# Fitting a nanobody to a bacterial transcriptional regulator

An arginine projects from a helix of the XRE family transcriptional regulator of Comamonas terrigena, close to a patch of nonpolar side chains. The starting nanobody gathered its CDR1 and CDR2 loops around it.

Target sequence: MAAVPKVKPNPEVVLSKATLNAAMQLGLNNAELAKVLGISEPSISRIASGSRHIDPHSREGQTALILVRIFRALDLLVGGDSSARNAWMTSHNKVIASVPKAAIQTVPGLVHTIDYLDGMKGAA

Starting nanobody: QVQLQESGGGVVGPGGSLRLACAFSGRTYSLVNEAWFRQTPGEERDFVAAIVVFSNDTSYGDFVEGRFTITRDNAKNTVNLQMNFLKPEDTADYYCAADRDFTDLDRFAYWGQGTQVTVSS

The predicted pose of the binder on its target:
């Protein structure tokens, strides 16, 4: 079987870094990220400073995983073009029936956005 | 469904270099952790290197000792392993692996078929 790494990465640290990077790349400020994760802005600040980490098993951890997947799916779709990525996030999307940046700040909108990106062209 | 395909293996003299590539296809945007392992005959697989897809955080097995570098090309959806200063003990089958789960980062659900690296004396 595959050997277990001698030094295991800490999932909370990894998810926290990935979430902060996804938020930055998607153009979310701390207030918007707080709404995505369903936690307070002071909690976002503690995560950013490293004094708190996101637990992957928590409710905010599950929403953080979806946010990270949205960034990955969108970035692959636009071939790494940050300008195209930002335009997609801020333009009204007919299938999502909203601006994606606003849509992801509610749980139904977050799920609808990843479902759209999973469908490649939103035919779901 | 995720498929992984390694390339770049071969034969090289001691001190030489090789660059391995792993191409991902299928539903790859859910992957969060991508890695290289190696296996010599009669032994268990050894961890070589890993990269977290979104943050580019990397980790390496102790035996790497700064000789190998893992990088990711997000546009091509490939992960690469640059191997420098190769030694005969680096001779092995090299496998790429991936997983979509942040809850256990030392587990890999998806595996390639392997590419042979031989460092001849």
């Amino acid at each position: 079987m595959a050997a277990v790494p001698k030094v295991k990465p800490n999932p909370e640290v990894v998810l926290s870094k990935a979430t902060l990077n996804a938020a930055m790349q998607l153009g979310l400020n701390n207030a918007e990220l707080a709404k995505v994760l369903g936690i307070s802005e002071p909690s976002i600040s503690r995560i950013a400073s490293g004094s708190r980490h996101i637990d992957p098993h928590s409710r905010e951890g599950q929403t953080a995983l979806i946010l990270v997947r949205i960034f990955r799916a969108l970035d692959l779709l636009v071939g790494g073009d940050s300008s195209a990525r930002n335009a997609w996030m801020t333009s009204h999307n007919k299938v999502i029936a909203s601006v994606p940046k606003a849509a992801i700040q509610t749980v139904p909108g977050l799920v609808h956005t990843i479902d759209y990106l999973d469908g490649m062209k939103g035919a779901a | 469904q995720v498929q992984l395909q390694e390339s770049g293996g071969g034969v090289v003299g001691p001190g030489g270099s090789l660059r391995l590539a792993c191409a991902f296809s299928g539903r790859t945007y859910s992957l969060v952790n991508e890695a290289w392992f190696r296996q010599t005959p009669g032994e268990e697989r050894d961890f070589v290197a890993a990269i977290v897809v979104f943050s580019n955080d990397t980790s390496y097995g102790d035996f790497v000792e700064g000789r190998f570098t893992i990088t990711r090309d997000n546009a091509k959806n490939t992960v690469n392993l640059q191997m420098n200063f190769l030694k005969p003990e680096d001779t092995a089958d090299y496998y790429c692996a991936a997983d979509r789960d942040f809850t256990d980062l030392d587990r890999f659900a998806y595996w390639g078929q392997g590419t042979q690296v031989t460092v001849s004396s």

All structures and effects on binding were computed, and none was measured. Numbering runs sequentially along each chain, rather than by an antibody scheme, and the target's arginine is R72.

## Round 1: L31P/F54L

In CDR1, L31 made a backbone hydrogen bond to target R72, while CDR2's F54 rested against target A18, V68 and R72. In summary, L31P/F54L was a predicted setback. No reliable pose emerged. Proline may have distorted CDR1, though leucine could also have been responsible.

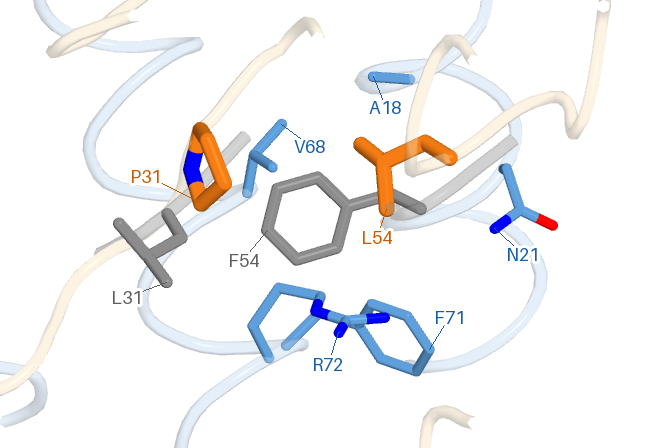
F54L and L31P near target A18, V68 and R72, with old side chains gray, new ones orange and target residues blue. Each close-up shows one of several predicted models, with close polar atoms joined by dashes; a bond that most other predictions lack is treated as absent in the text.

## Round 2: F102Q/D106G

In CDR3, F102 covered target V14, L15 and L65, and D106 touched target V4 and formed a salt bridge with K8. The thing to know about F102Q/D106G is that it weakened the modeled interaction. The variant could not be placed confidently. Polar glutamine plausibly suited the greasy patch poorly, and glycine may have loosened the loop.

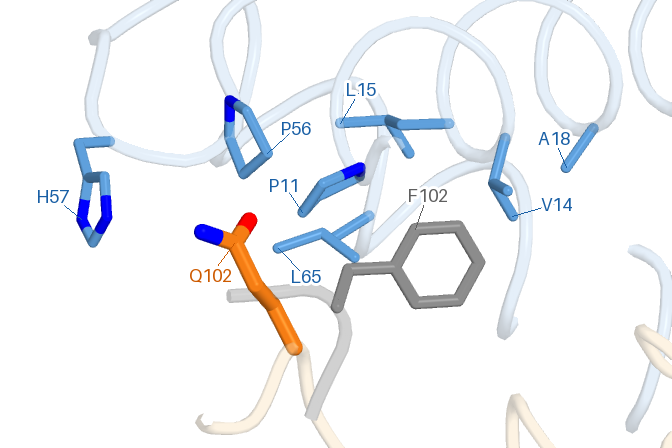
F102Q, laid onto the earlier design's pose, beside target V14, L15 and L65.

## Round 3: E34Y/D106F

CDR1's E34 formed a salt bridge with target R72, as binder D106 did with target K8. For the E34Y/D106F variant, predicted binding strength stayed about the same, and the starting design was kept. Y34 only grazed target R72, while F106 lay against target V4, P5, K8 and P9. Either the new packing offset the lost bridges, or they had contributed little.

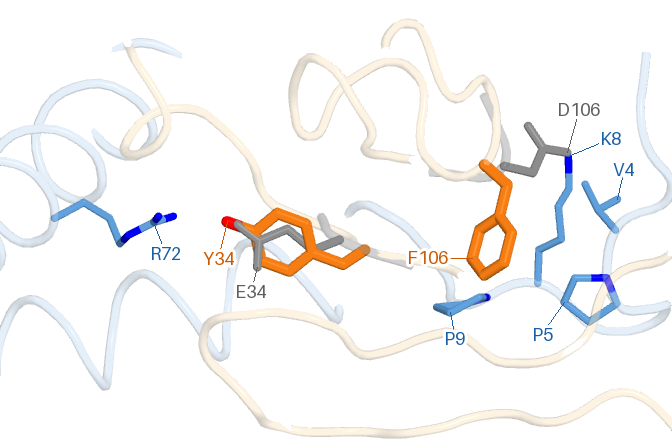
D106F and E34Y with target V4, P5, K8, P9 and R72.

## Round 4: E34I/S55D

Binder E34 paired with target R72, and CDR2's S55 brushed target K17. According to the prediction, E34I/S55D bound worse than the running best. An aspartate near a lysine might look attractive, but there was no dependable pose to show whether they met or to explain the decline.

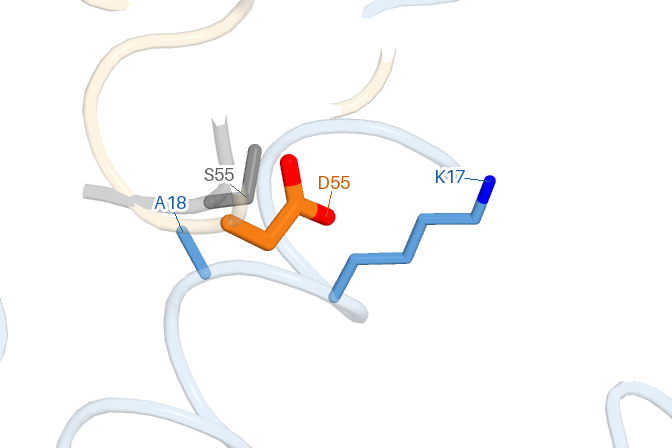
S55D beside target K17 and A18.

## Round 5: Y29Q/E34Q

CDR1's Y29 leaned on target R72, A73 and D118 and hydrogen-bonded to D118, while binder E34 bridged to target R72. The computed verdict on Y29Q/E34Q was a step backward. The pose was uncertain. Glutamine can form hydrogen bonds, but perhaps could not replace tyrosine's broad ring.

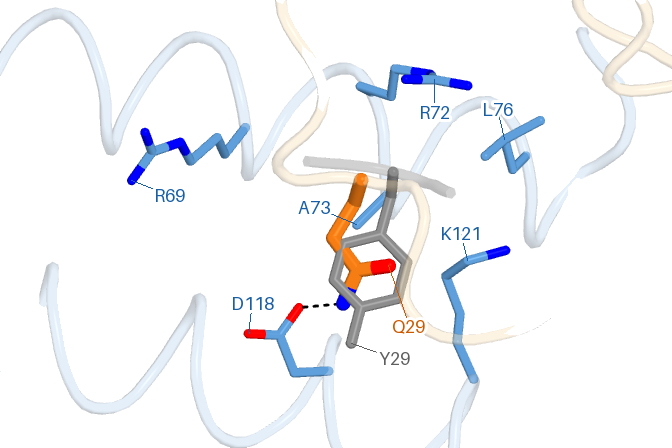
Y29Q among target R69, R72, A73 and D118.

## Round 6: Y29N/S30D

Binder Y29 spanned target R72, A73 and D118, and its neighbor S30 touched target R69. Y29N/S30D turned out to weaken the predicted interaction. No convincing arrangement was found. Losing the ring was again a plausible cause, though the added negative charge could have contributed.

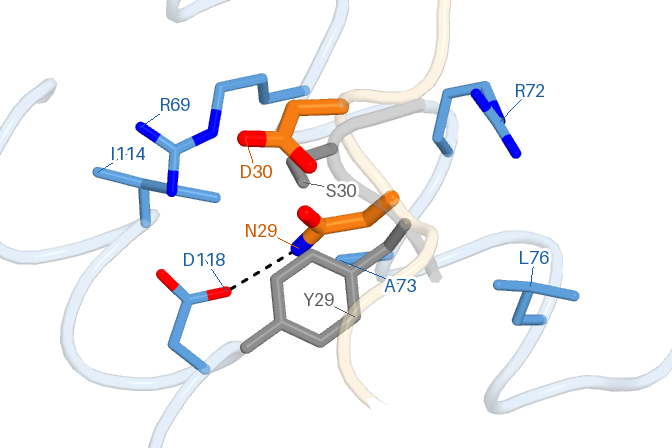
Y29N and S30D near target R69, R72, A73 and D118.

## Round 7: S30K/S55G

Binder S30 sat against target R69, and S55 scarcely reached target K17. For S30K/S55G, predicted binding strength grew, and the variant became the running best.

K30 only skimmed target R69 and D118, and G55 made no lasting contact. Elsewhere, CDR3's R100 gained a backbone hydrogen bond to target R69. The benefit may therefore have been indirect, arising from how the loops settled.

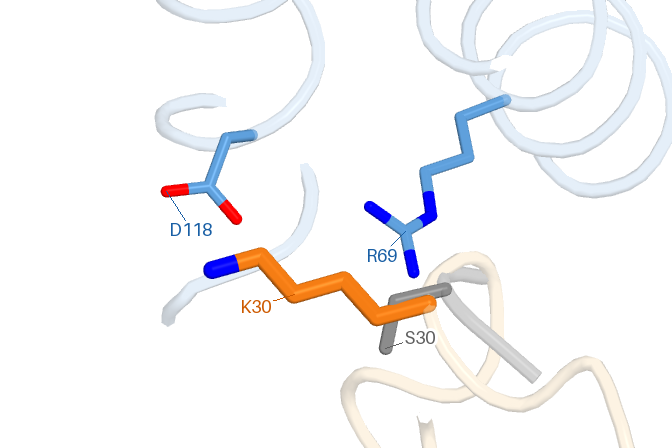
S30K beside target R69 and D118.

## Round 8: Y29Q/F102Y

Binder Y29 now contacted target R69, R72, A73, I114 and D118, while F102 met target L15, P56 and L65. By the prediction, Y29Q/F102Y bound far worse than the running best. It had no trustworthy pose. Earlier rounds cast suspicion on Y29Q, but this pairing could not separate the substitutions.

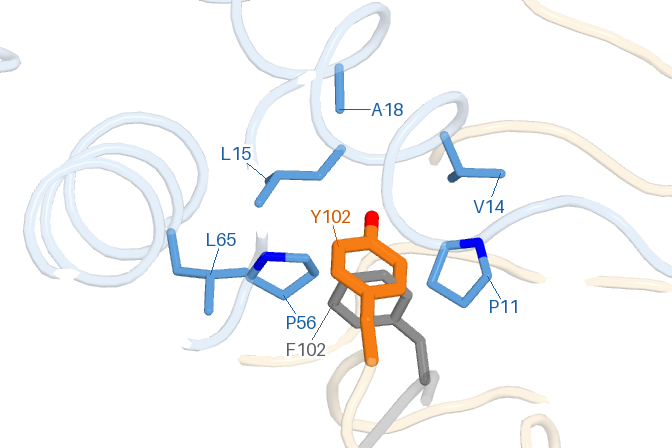
F102Y near target V14, L15, P56 and L65.

## Round 9: Y29G/D106Y

Binder Y29 supplied broad packing and its hydrogen bond to target D118, and D106 paired with target K8. In short, Y29G/D106Y was a computed setback. The complex could not be modeled with confidence. Glycine removes the side chain entirely, so it probably left tyrosine's place empty.

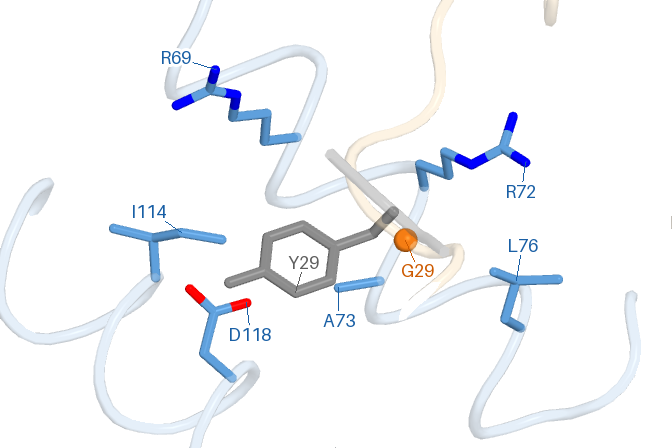
Y29G with target R69, R72, A73, I114 and D118.

## Round 10: F54V/D106R

Binder F54 touched target V68 and R72, and D106 still bridged to target K8. The main finding for F54V/D106R was that it greatly strengthened the modeled interaction. Both substitutions joined the running best.

Although smaller, V54 reached target A18, N21 and F71 as well as V68 and R72, suggesting that a compact, branched side chain nestled better between the helices. R106 put a positive charge near target K8, which would normally be unfavorable. The contacts pointed toward valine, but neither substitution was tested alone.

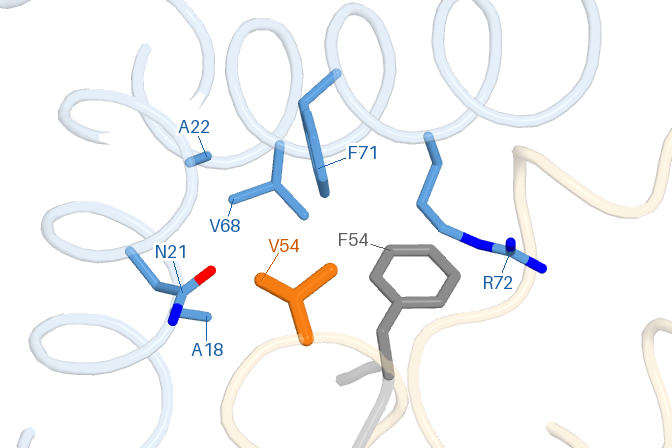
F54V among target A18, N21, V68, F71 and R72.

## Round 11: V54W/L105Y

Binder V54 occupied that niche around target A18 and V68, while CDR3's L105 lay against target P9, P11 and V14. For V54W/L105Y, expected binding strength shrank sharply. No credible pose remained. Both replacements were bulky aromatics, so crowding at either site was a reasonable explanation.

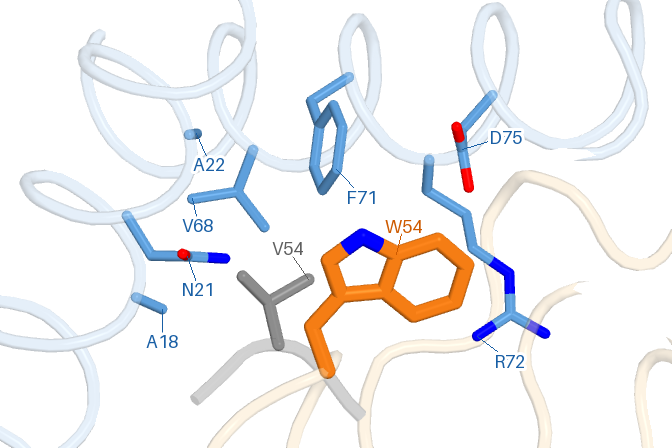
V54W near target A18, N21, V68, F71 and R72.

## Round 12: V53Y/R100W

CDR2's V53 rested on target R72. Binder R100 made its backbone hydrogen bond to target R69, despite their like charges. According to the prediction, V53Y/R100W bound far worse than the running best.

Y53 contacted target F71 and R72 and hydrogen-bonded to D75, while W100 kept the backbone bond and lay against target R69. But the pose shifted. Although CDR1 gained some contacts, its R27 lost a salt bridge to target D118, and Y29 left target R69 and R72. Those losses apparently outweighed the gains.

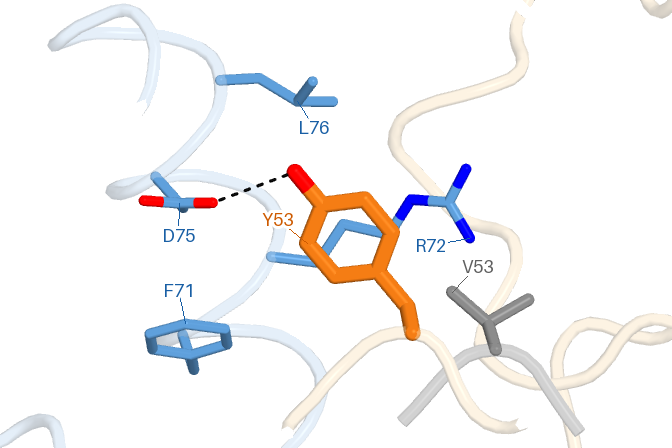
V53Y beside target F71, R72, D75 and L76.

## Round 13: Y29E/F102L

Binder Y29 lay across the helices bearing target R72 and D118, and F102 covered target V14, L15, A18, P56 and L65. Overall, Y29E/F102L was a large predicted setback.

E29 touched target A73 and K121 but brought negative charge close to D118. Binder R27 lost its bridge to that aspartate, although K30 gained one. L102 kept only target V14, L15 and L65. Repulsion and reduced packing may both have hurt.

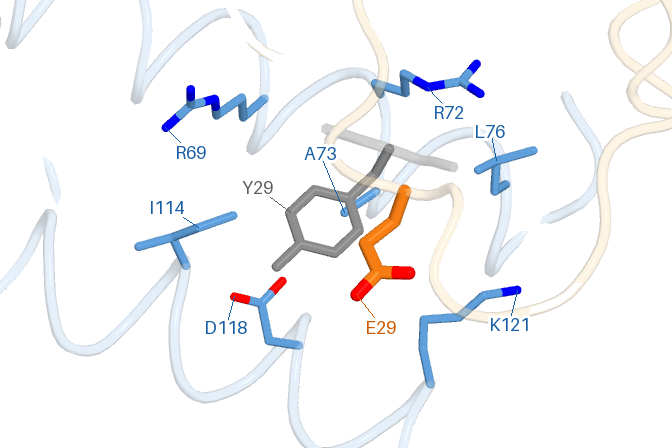
Y29E among target R72, A73, D118 and K121.

## Round 14: F102Y/T103V

Binder F102 sat on the same nonpolar patch, with neighboring T103 against target P56 and H57. The thing to know about F102Y/T103V is that it strengthened the predicted interaction, giving a new running best.

Y102 retained phenylalanine's contacts, and V103 touched only target H57. Binder K30 settled against target R69, while framework N77 left target L76. These changes did not clearly explain the gain. Tyrosine's acceptance here did suggest that Y29Q had been the main problem in round 8.

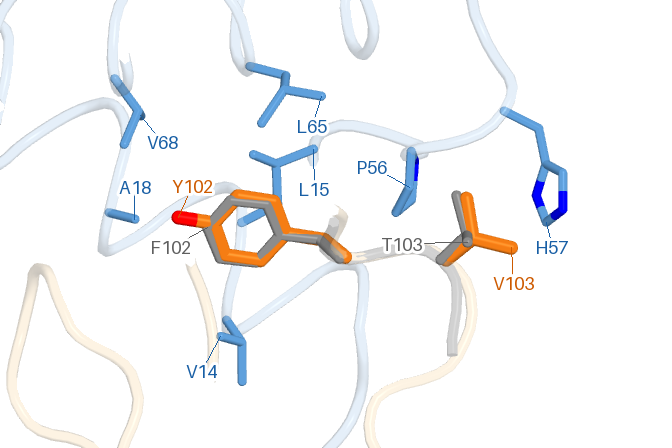
F102Y and T103V with target V14, L15, P56, H57 and L65.

## Round 15: R100D/F108Y

In CDR3, R100 held its backbone bond to the similarly charged target R69, while F108 had no persistent target contact. For R100D/F108Y, computed binding strength shrank, and the running best stood.

D100 hardly reached target R69, Y108 stayed off the interface, and Y102 lost touch with target P56. Reversing the charge produced no salt bridge, and losing the hydrogen bond may have been costly.

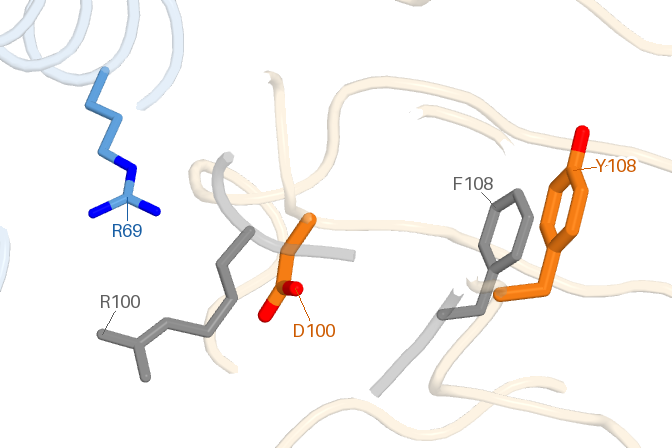
R100D and F108Y with target R69.

## What this target wants from a binder

The best design came from round 14 and carried S30K/F54V/S55G/F102Y/T103V/D106R. It had a confidently modeled interface and was predicted to bind far better than the start.

Final nanobody: QVQLQESGGGVVGPGGSLRLACAFSGRTYKLVNEAWFRQTPGEERDFVAAIVVVGNDTSYGDFVEGRFTITRDNAKNTVNLQMNFLKPEDTADYYCAADRDYVDLRRFAYWGQGTQVTVSS

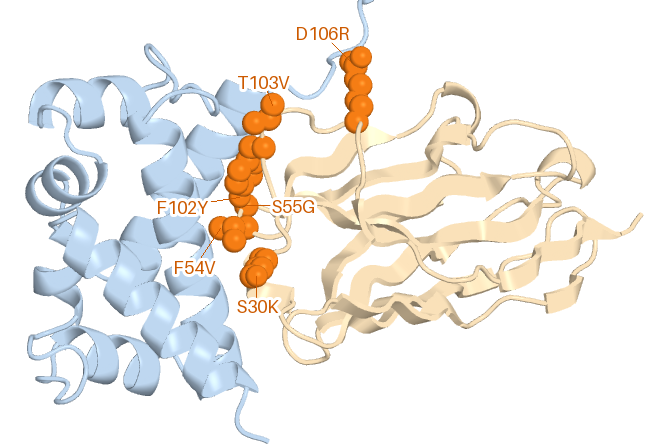
The final complex, with the target pale blue, the binder pale orange and side chains that differ from the start as orange spheres.

Because substitutions came in pairs, individual preferences remain inferences. In CDR1, the predictions favored tyrosine at 29, lying across target R69, R72, A73 and I114 and hydrogen-bonding to D118, which also paired with binder R27. In CDR2, they favored compact valines at 53 and 54 beside target R72, with binder D57 bridging to target K17. In CDR3, they favored an aromatic ring at 102 over target V14, L15 and L65, leucine at 105, and the backbone bond from R100 to target R69. Binder K30, G55, V103 and R106 arrived in favorable pairs, with less obvious roles.

The predictions argued against replacing binder Y29, giving up the ring at 102, or introducing large aromatics at 53, 54 and possibly 105. Charge matching alone was a poor guide: the best design tolerated like charges near target K8, R69 and R72, and a close fit against the helices appeared to matter more.